Antibody variants against a DUF1971 domain-containing protein

The target was a DUF1971 domain-containing protein from Paracoccus sp.

Target sequence: MTTQIYRTTEVFTETTVPDALLKAHQIKAGSRGVLRVLAGRIWLVYEDRDERILLSPEHPGLIEPEAPHHVELDGPVQFQIDFLYDRPEGKA

Starting antibody Fv, with heavy chain (HC) and light chain (LC) each numbered sequentially: VH: EVKLEESGGGLVQPGGSMKLSCAASGFTFSRFKMDWVRQSPEKGLEWVAEIKTKSQGYAIHYAESVKGRFTVSRDDSKSSVYLQMNSLRAEDTGIYYCSGGSGLYWGQGTLVTVSA VL: QVVLTQSPGIMSASPGEKVTITCSASSSVNTVYWFQQKPGTSPKLWIYSTSTLASGVPARFRGSGSGTSYSLTISRMEAEDAATYYCQQHDNNPWTFGGGTKLEIK

Structure prediction before any mutation:
């Protein structure tokens, strides 16, 4: 089963990150996100399991469907989010 | 325009105390950890202390050379960070900068001179 | 703690010359940051994540390196590049700076 990216955000920085990403939010059922850090560092906070991870170019973040989360700034950063569908059985 | 303004520096005798303040504007202060960094001709730039955000429990860390003598604090409602310095020594002499966002933002510094 | 050793401590370069400043770490780090400081001013973030130019930094600057060996390069020296440059690591507390490299224009 392969998962296909259907959308990638523009590159966000510490000055351009949307306020919505800095507050608790979730992505829709059937979609997941991958936060890729191009440069710098950023925190990904998982609200439903009281966990935060410092992301970097070597350590991307996974965002599960419907999981409450947000990001927090650490310093200078460039990042993007890839949105993926869960691939239904039998599609090719 | 982003602005960090340090104040409270001056001349103090060894063993004395001094409190530095740093007022921030032009950015969302509560989103960033804050640091104090000092500069002297002998040691160059030296990290002194950090205080993290509310969501990170306002966690605090100090350089070993100041631990037990200095106390960092912040007040997000006033967009300010503070450094209480006690038991001052000659080697604490330098320009003290507040810095935000791991070096994104810097104030202009305030001079602390510890001299008998 | 991680000790950062910059080389050279001071240097001069003519306009148009290539400049290379090095930063050597006593143990491996993931990245370094670079700061530019001119007399009478505070440091400015210049390069972060080893090779990413901060906003407004001229394209003639380049950062590179990994592990214990890092460098800042200016492809063609300009008069306004005269400054002191500091490297910093922010991977292993306590956060540490290099001793600085004073770059002068001839």
């Amino acid at each position: 089963m392969t998962t296909q990216i259907y959308r990638t955000t523009e590159v966000f920085t510490e000055t351009t990150v949307p306020d919505a990403l800095l507050k608790a939010h979730q992505i829709k059922a059937g979609s997941r996100g991958v936060l890729r850090v191009l440069a710098g560092r950023i925190w990904l906070v998982y609200e439903d399991r009281d966990e935060r991870i410092l992301l970097s170019p070597e350590h991307p973040g996974l965002i599960e469907p419907e999981a409450p989360h947000h990001v927090e700034l650490d310093g200078p950063v460039q990042f993007q989010i890839d949105f993926l569908y869960d691939r239904p059985e039998g599609k090719a | 325009e982003v602005k960090l303004e340090e104040s409270g520096g001056g001349l103090v005798q060894p063993g004395g105390s001094m409190k530095l303040s740093c007022a921030a504007s032009g950015f969302t202060f509560s989103r960033f950890k804050m640091d104090w960094v000092r500069q002297s001709p002998e040691k160059g730039l030296e990290w002194v202390a950090e205080i993290k955000t509310k969501s990170q429990g306002y966690a605090i860390h100090y350089a070993e050379s100041v631990k037990g003598r200095f106390t960092v604090s912040r007040d997000d409602s006033k967009s300010s960070v503070y450094l209480q310095m006690n038991s001052l020594r000659a080697e604490d002499t330098g320009i003290y900068y507040c810095s935000g966002g791991s070096g994104l933002y810097w104030g202009q510094g305030t001079l602390v001179t510890v001299s008998a | 703690q991680v000790v950062l050793t910059q080389s050279p401590g001071i240097m001069s370069a003519s306009p148009g010359e290539k400049v290379t400043i090095t930063c050597s770490a006593s143990s491996s780090v993931n990245t370094v940051y670079w700061f530019q400081q001119k007399p009478g001013t505070s440091p400015k973030l210049w390069i972060y994540s080893t090779s990413t130019l901060a906003s407004g930094v001229p394209a003639r600057f380049r950062g590179s390196g990994s592990g214990t060996s890092y460098s800042l390069t200016i492809s063609r020296m300009e008069a306004e590049d005269a400054a002191t440059y500091y490297c910093q690591q922010h991977d292993n507390n306590p956060w540490t700076f290099g001793g600085g490299t004073k770059l002068e224009i001839k």

All structures and outcomes described here came from computational prediction, not measurement, and real binding may differ.

1. The first variant combined HC p.Arg31Lys and HC p.Gln56Lys. HC Arg31 had formed a salt bridge with target Asp19 and rested on target Leu22, while HC Gln56 had lain against target Arg52. The pair was computed to be strongly unfavorable, and the starting design remained the running best. No reliable placement on the target emerged. A lysine beside target Arg52 may have caused charge repulsion, but the two effects could not be separated.

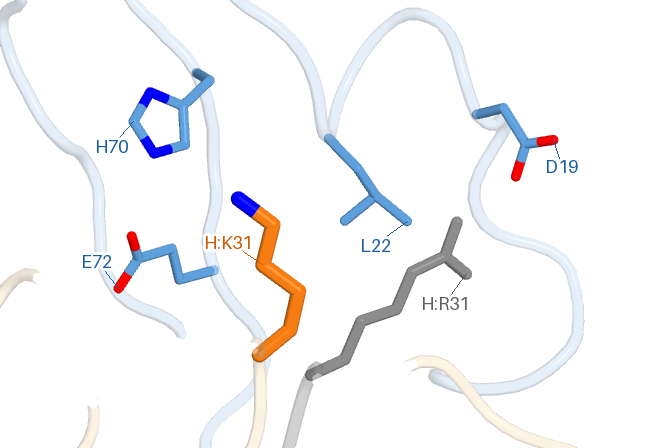
HC p.Arg31Lys is shown with the old side chain in gray, the new one in orange, and target Asp19, Leu22, His70 and Glu72 in blue. Throughout, dashed lines are the polar contacts of just the one model drawn; the text follows the consensus of the predictions, so the two can differ.

2. HC p.Gln56Phe replaced the glutamine lying against target Arg52 with an aromatic residue. This variant outperformed the starting design in silico and became the running best. The phenyl ring kept the contact with target Arg52 and also reached target Trp43. It probably suited the site because a flat ring can pack against both an indole and an arginine side chain.

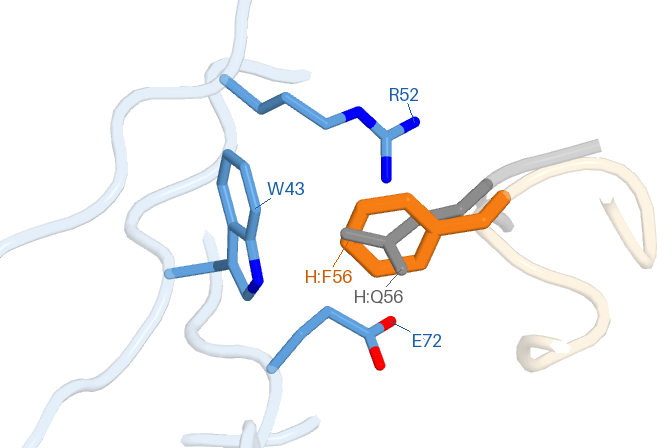
HC p.Gln56Phe is shown with target Trp43, Arg52 and Glu72.

3. HC p.Ser102Leu was paired with the framework mutation LC p.Tyr48Trp. The serine had hydrogen-bonded to the backbone of target Asp74; the tyrosine had covered target Ala39, Gly40 and Pro76 and hydrogen-bonded to target Gln78. The combination was computed to be favorable, and both mutations were carried forward. HC Leu102 lay against target Asp74 and Gly75, while LC Trp48 spread across target Ala39, Gly40, Pro76, Val77 and Gln78. Broader packing apparently outweighed the loss of both hydrogen bonds and of the contacts made by LC Leu45 and Thr52, although this variant could not apportion the credit.

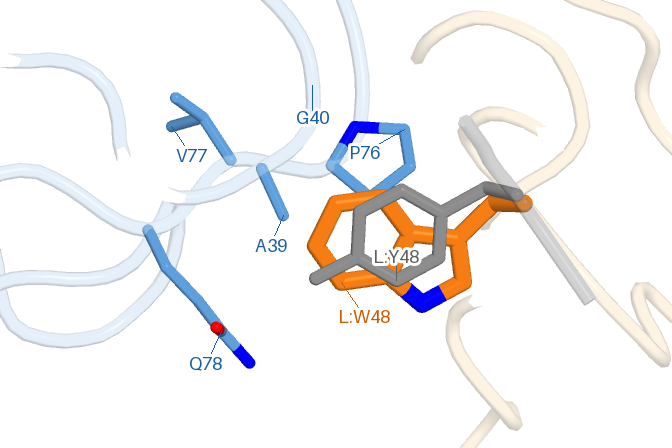
LC p.Tyr48Trp is shown with target Ala39, Gly40, Pro76, Val77 and Gln78.

4. HC p.Ser55Pro was introduced with the reversion HC p.Phe56Gln. The serine had made a backbone hydrogen bond with target Arg52 and another hydrogen bond with target Glu72, and in the running best the phenylalanine touched target Trp43, Arg52 and Glu72. In silico, the variant underperformed by a wide margin. Proline kept the backbone bond and still touched target Glu72, but the hydrogen bond to that residue now came from HC Gln56. This seemingly failed to compensate for losing the serine hydroxyl and the aromatic packing.

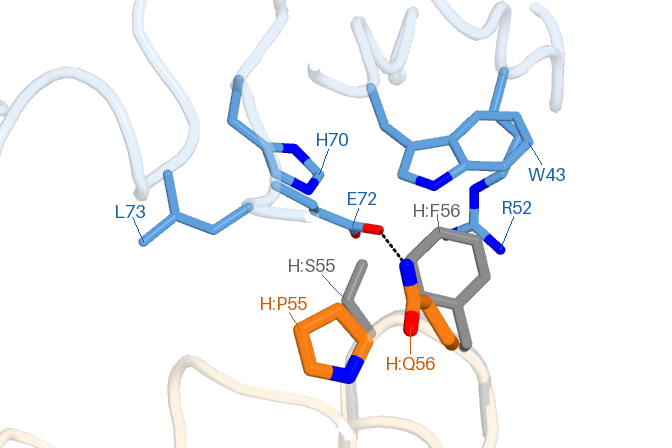
HC p.Ser55Pro and HC p.Phe56Gln are shown with target Trp43, Arg52, His70, Glu72 and Leu73.

5. Two reversions, HC p.Phe56Gln and LC p.Trp48Tyr, exchanged the ring beside target Trp43, Arg52 and Glu72 and the indole spanning target Ala39, Gly40 and Pro76 to Gln78. The result was computed to be highly unfavorable. The glutamine only grazed its neighbors, and the tyrosine recovered its hydrogen bond to target Gln78 but missed target Val77. LC Leu45 and Thr52 regained contact, yet thinner packing at the two mutated sites was the likely cost.

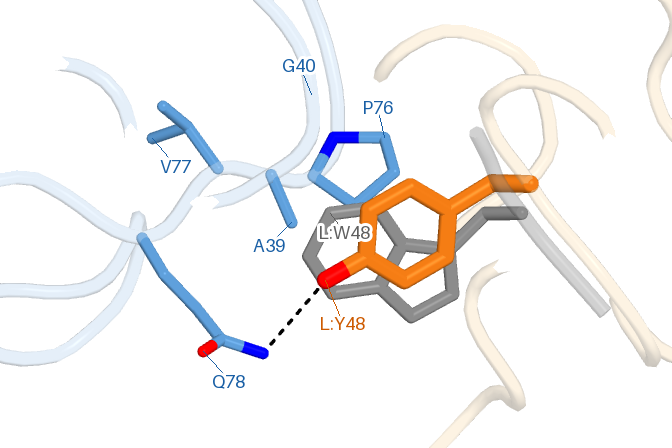
LC p.Trp48Tyr is shown with target Ala39, Gly40, Pro76, Val77 and Gln78.

6. HC p.Phe56Tyr added a hydroxyl to the ring that sat against target Trp43, Arg52 and Glu72. It greatly underperformed the running best in silico. The tyrosine kept all three contacts and even gained a hydrogen bond to target Trp43, so the contacts did not explain the outcome. One possibility was that the bond did not repay the cost of stripping water from the hydroxyl.

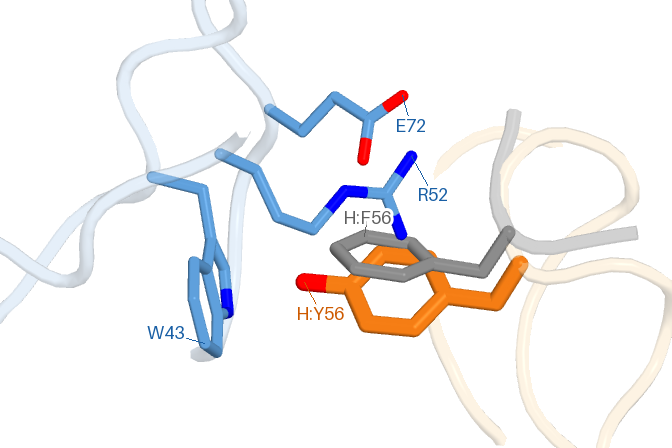
HC p.Phe56Tyr is shown with target Trp43, Arg52 and Glu72.

7. HC p.Arg31Lys and LC p.Asp91Glu each preserved a charge. The arginine had paired with target Asp19 and touched target Leu22 and Leu73, and the aspartate had paired with target Arg41. Together they were computed to be unfavorable. Both salt bridges disappeared: the lysine hydrogen-bonded to the backbone of target Leu22, and the glutamate scarcely reached target Arg41. LC His90 also lost its backbone hydrogen bond to that arginine. These ion pairs appeared to depend on side-chain length and shape as well as charge.

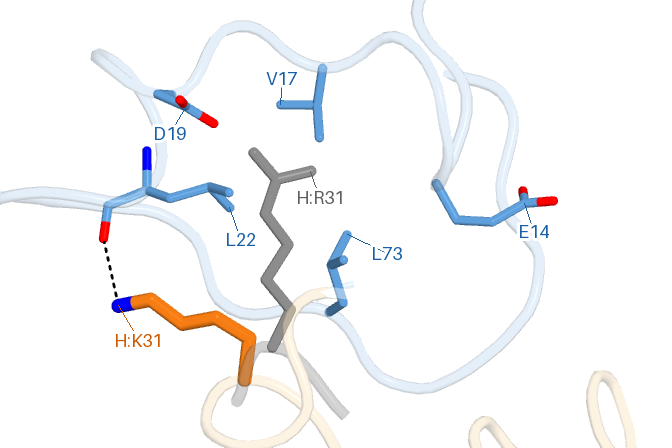
HC p.Arg31Lys is shown with target Glu14, Val17, Asp19, Leu22 and Leu73.

8. HC p.Ser55Lys and LC p.Tyr33Trp enlarged, respectively, the serine bonded to target Arg52 and Glu72 and the tyrosine resting on target Pro76. The variant underperformed severely in silico. Its position on the target was too uncertain for contacts to be assigned. Crowding at either site, or a positive charge near target Arg52, could have been responsible.

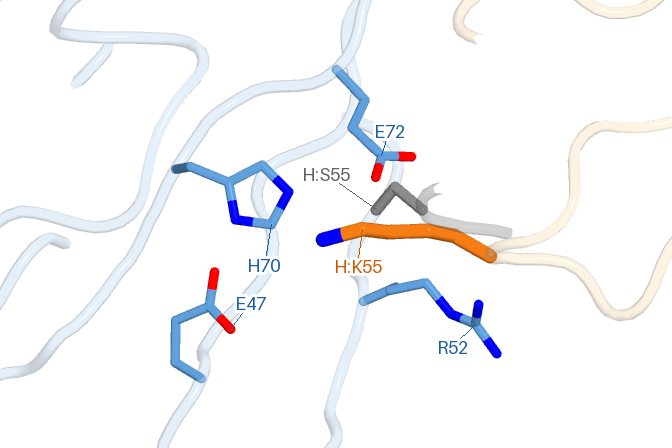
HC p.Ser55Lys is shown with target Glu47, Arg52, His70 and Glu72.

9. HC p.Phe32Ser and HC p.Phe56Ile replaced two aromatic residues, the first in contact with target Leu73 and the second with target Trp43, Arg52 and Glu72. This pairing was computed to be very unfavorable, and no dependable complex was obtained. A small polar serine and a branched isoleucine presumably could not reproduce the flat surfaces of the two rings.

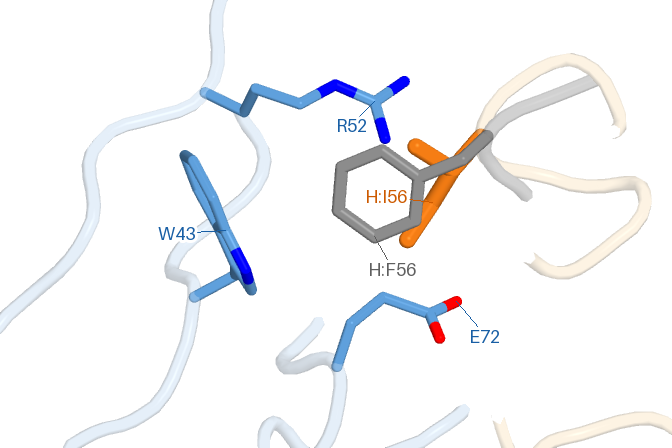
HC p.Phe56Ile, laid onto the pose of the earlier design, is shown with target Trp43, Arg52 and Glu72.

10. HC p.Leu102Tyr was combined with HC p.Tyr105Ile in the third heavy-chain binding loop. The leucine had lain along target Asp74 and Gly75, whereas the tyrosine had only brushed target Thr15. The variant underperformed heavily in silico and could not be placed with confidence. The bulkier residue at HC 102 may not have fitted, or the change at HC 105 may have reshaped the loop.

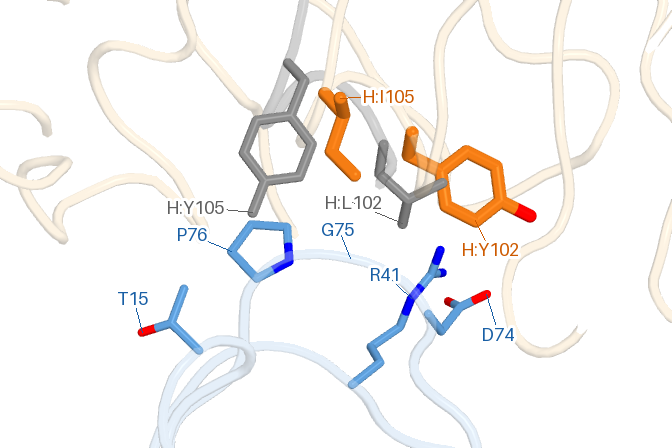
HC p.Leu102Tyr and HC p.Tyr105Ile are shown with target Thr15, Arg41, Asp74, Gly75 and Pro76.

11. LC p.Trp48Tyr was next made alone, exchanging the indole that covered target Ala39, Gly40 and Pro76 to Gln78. The reversion was computed to be unfavorable. As in variant 5, tyrosine hydrogen-bonded to target Gln78 and missed target Val77, while LC Leu45 and Thr52 returned to the interface. This isolated a benefit of tryptophan, probably its wider coverage of a largely nonpolar patch. The still larger loss in variant 5 was consistent with a separate contribution from HC Phe56.

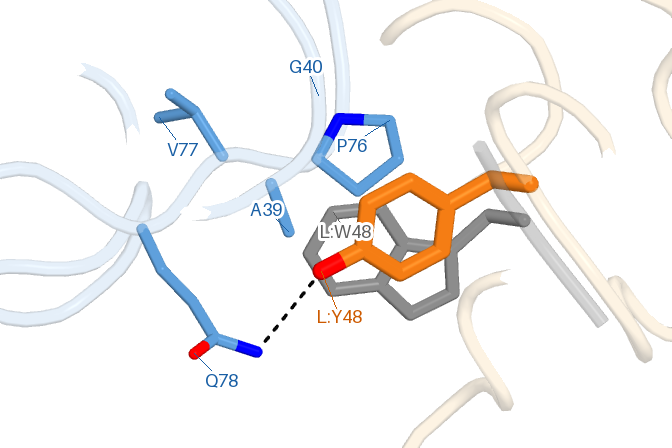
LC p.Trp48Tyr is shown with target Ala39, Gly40, Pro76, Val77 and Gln78.

12. HC p.Phe56Trp enlarged the ring adjoining target Trp43, Arg52 and Glu72. The mutation was computed to be roughly neutral, and phenylalanine was retained. Tryptophan contacted target Trp43 and Arg52 but not Glu72, and HC Ser55 gained a hydrogen bond to target Arg52. The site thus seemed to accommodate a larger ring without rewarding it, which argued against size alone as the problem with tyrosine.

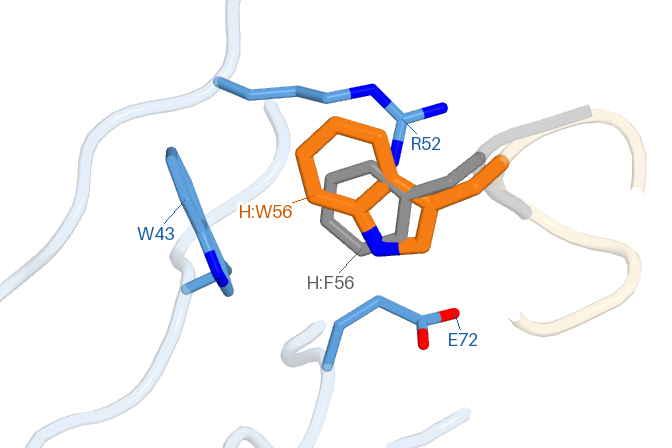
HC p.Phe56Trp is shown with target Trp43, Arg52 and Glu72.

13. HC p.Gly101Ser accompanied LC p.His90Arg. The glycine had been in marginal contact with target Gly75 and Pro76, and the histidine had made a backbone hydrogen bond with target Arg41. The running best outperformed this variant in silico. The serine bonded to the backbone of target Gly75, and the new arginine kept the backbone bond while leaning on target Arg41. However, HC Leu102 lost target Asp74 and Gly75, and HC Leu104 lost target Gly75. Disturbed loop packing or the meeting of two positive charges could have explained the decline.

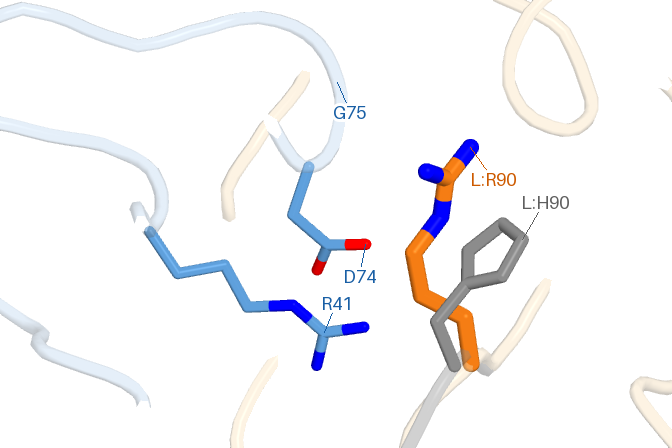
LC p.His90Arg is shown with target Arg41, Asp74 and Gly75.

14. LC p.Tyr33Asn put a short amide in place of the ring resting on target Pro76. It was computed to be unfavorable. The asparagine made no lasting contact, and although LC Ser49 picked up target Ala39, HC Leu104 lost its packing against target Gly75 and Pro76. The tyrosine therefore seemed both to engage the proline and to support the neighboring heavy-chain loop.

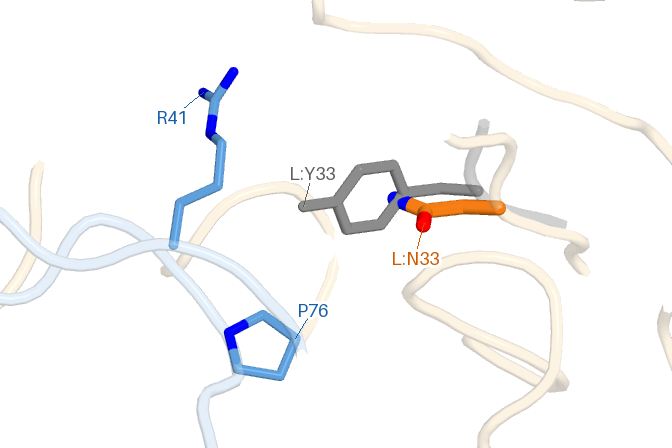
LC p.Tyr33Asn is shown with target Arg41 and Pro76.

15. HC p.Phe32Tyr and LC p.His90Gln altered the ring on target Leu73 and the histidine that made a backbone hydrogen bond with target Arg41. The variant fell far short of the running best, underperforming it in silico. Tyrosine still touched target Leu73, but glutamine hardly met target Arg41. HC Leu104 and LC Tyr33 both lost target Pro76, and the former also lost target Gly75. This suggested a wider loosening that could not be assigned to either mutation.

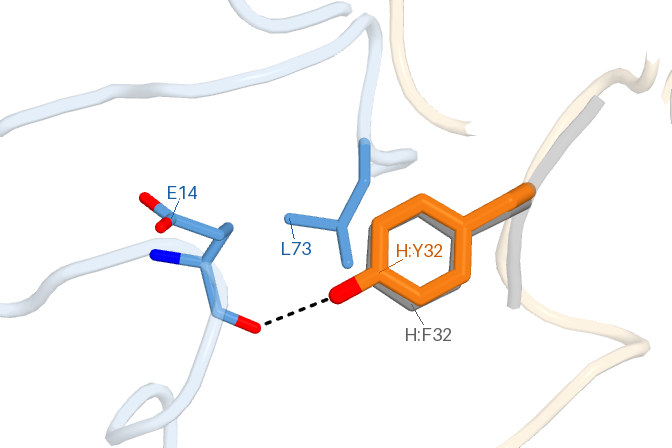
HC p.Phe32Tyr is shown with target Glu14 and Leu73.

16. HC p.Thr53Ala trimmed a residue that had only skimmed target Glu72. It was computed to be strongly unfavorable. Alanine made no persistent contact, but so small a change at the interface did not account for the result. The threonine may have helped to shape the loop carrying HC Ser55 and Phe56.

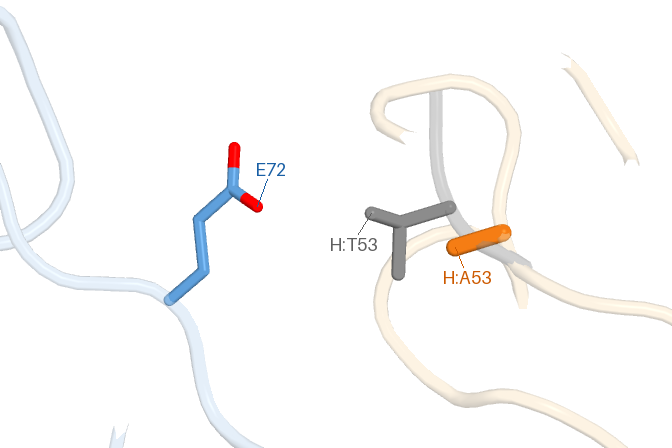
HC p.Thr53Ala is shown with target Glu72.

17. HC p.Arg31Tyr substituted a neutral ring for the arginine that paired with target Asp19 and touched target Leu22 and Leu73. The variant underperformed in silico. Tyrosine retained only the contact with target Leu22. As with lysine in variant 7, the salt bridge and the contact with target Leu73 were lost, suggesting that arginine was particularly suited to supplying both.

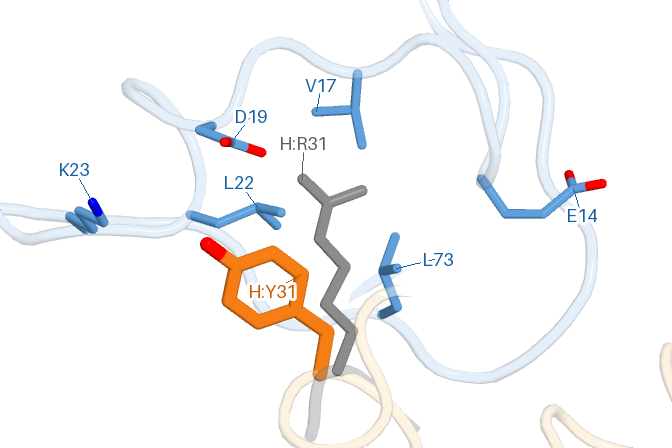
HC p.Arg31Tyr is shown with target Glu14, Val17, Asp19, Leu22, Lys23 and Leu73.

The overall best was variant 3, carrying HC p.Gln56Phe, HC p.Ser102Leu and LC p.Tyr48Trp. It greatly outperformed the starting design in silico, and its interface was predicted with confidence.

Final sequence: VH: EVKLEESGGGLVQPGGSMKLSCAASGFTFSRFKMDWVRQSPEKGLEWVAEIKTKSFGYAIHYAESVKGRFTVSRDDSKSSVYLQMNSLRAEDTGIYYCSGGLGLYWGQGTLVTVSA VL: QVVLTQSPGIMSASPGEKVTITCSASSSVNTVYWFQQKPGTSPKLWIWSTSTLASGVPARFRGSGSGTSYSLTISRMEAEDAATYYCQQHDNNPWTFGGGTKLEIK

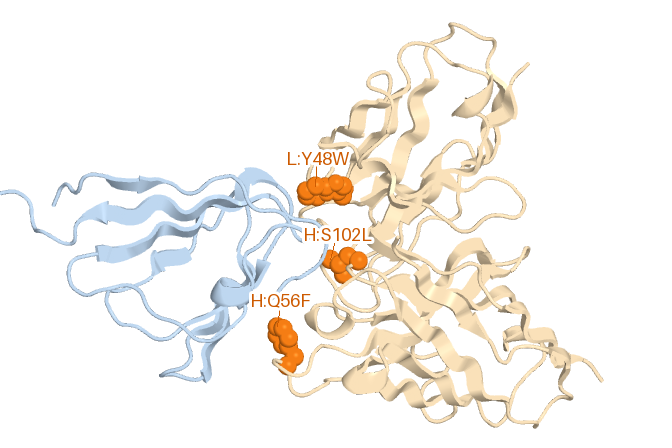
The final complex is shown with the target in pale blue, the antibody in pale orange, and the side chains that differ from the start as orange spheres.

Against this target, the predictions favored broad aromatic packing at two sites: phenylalanine, or about equally tryptophan, at HC 56 against target Trp43 and Arg52, and tryptophan at LC 48 across target Ala39, Gly40 and Pro76 to Gln78. The target stretch from Leu73 to Pro76 was covered by HC Phe32, Leu102 and Leu104 and LC Tyr33, though the benefit of HC Leu102 was never isolated. The favored polar contacts were HC Arg31 with target Asp19, HC Ser55 with target Arg52 and Glu72, and LC His90 and Asp91 with target Arg41; of these binder residues, only the arginine was varied alone.

The predictions argued against tyrosine or glutamine at HC 56, tyrosine at HC 31, asparagine at LC 33 and alanine at HC 53. Less directly, they cautioned against placing positive charges beside the target's arginines and against assuming that a like-charged residue would preserve a salt bridge. They generally favored close packing over an extra hydrogen bond.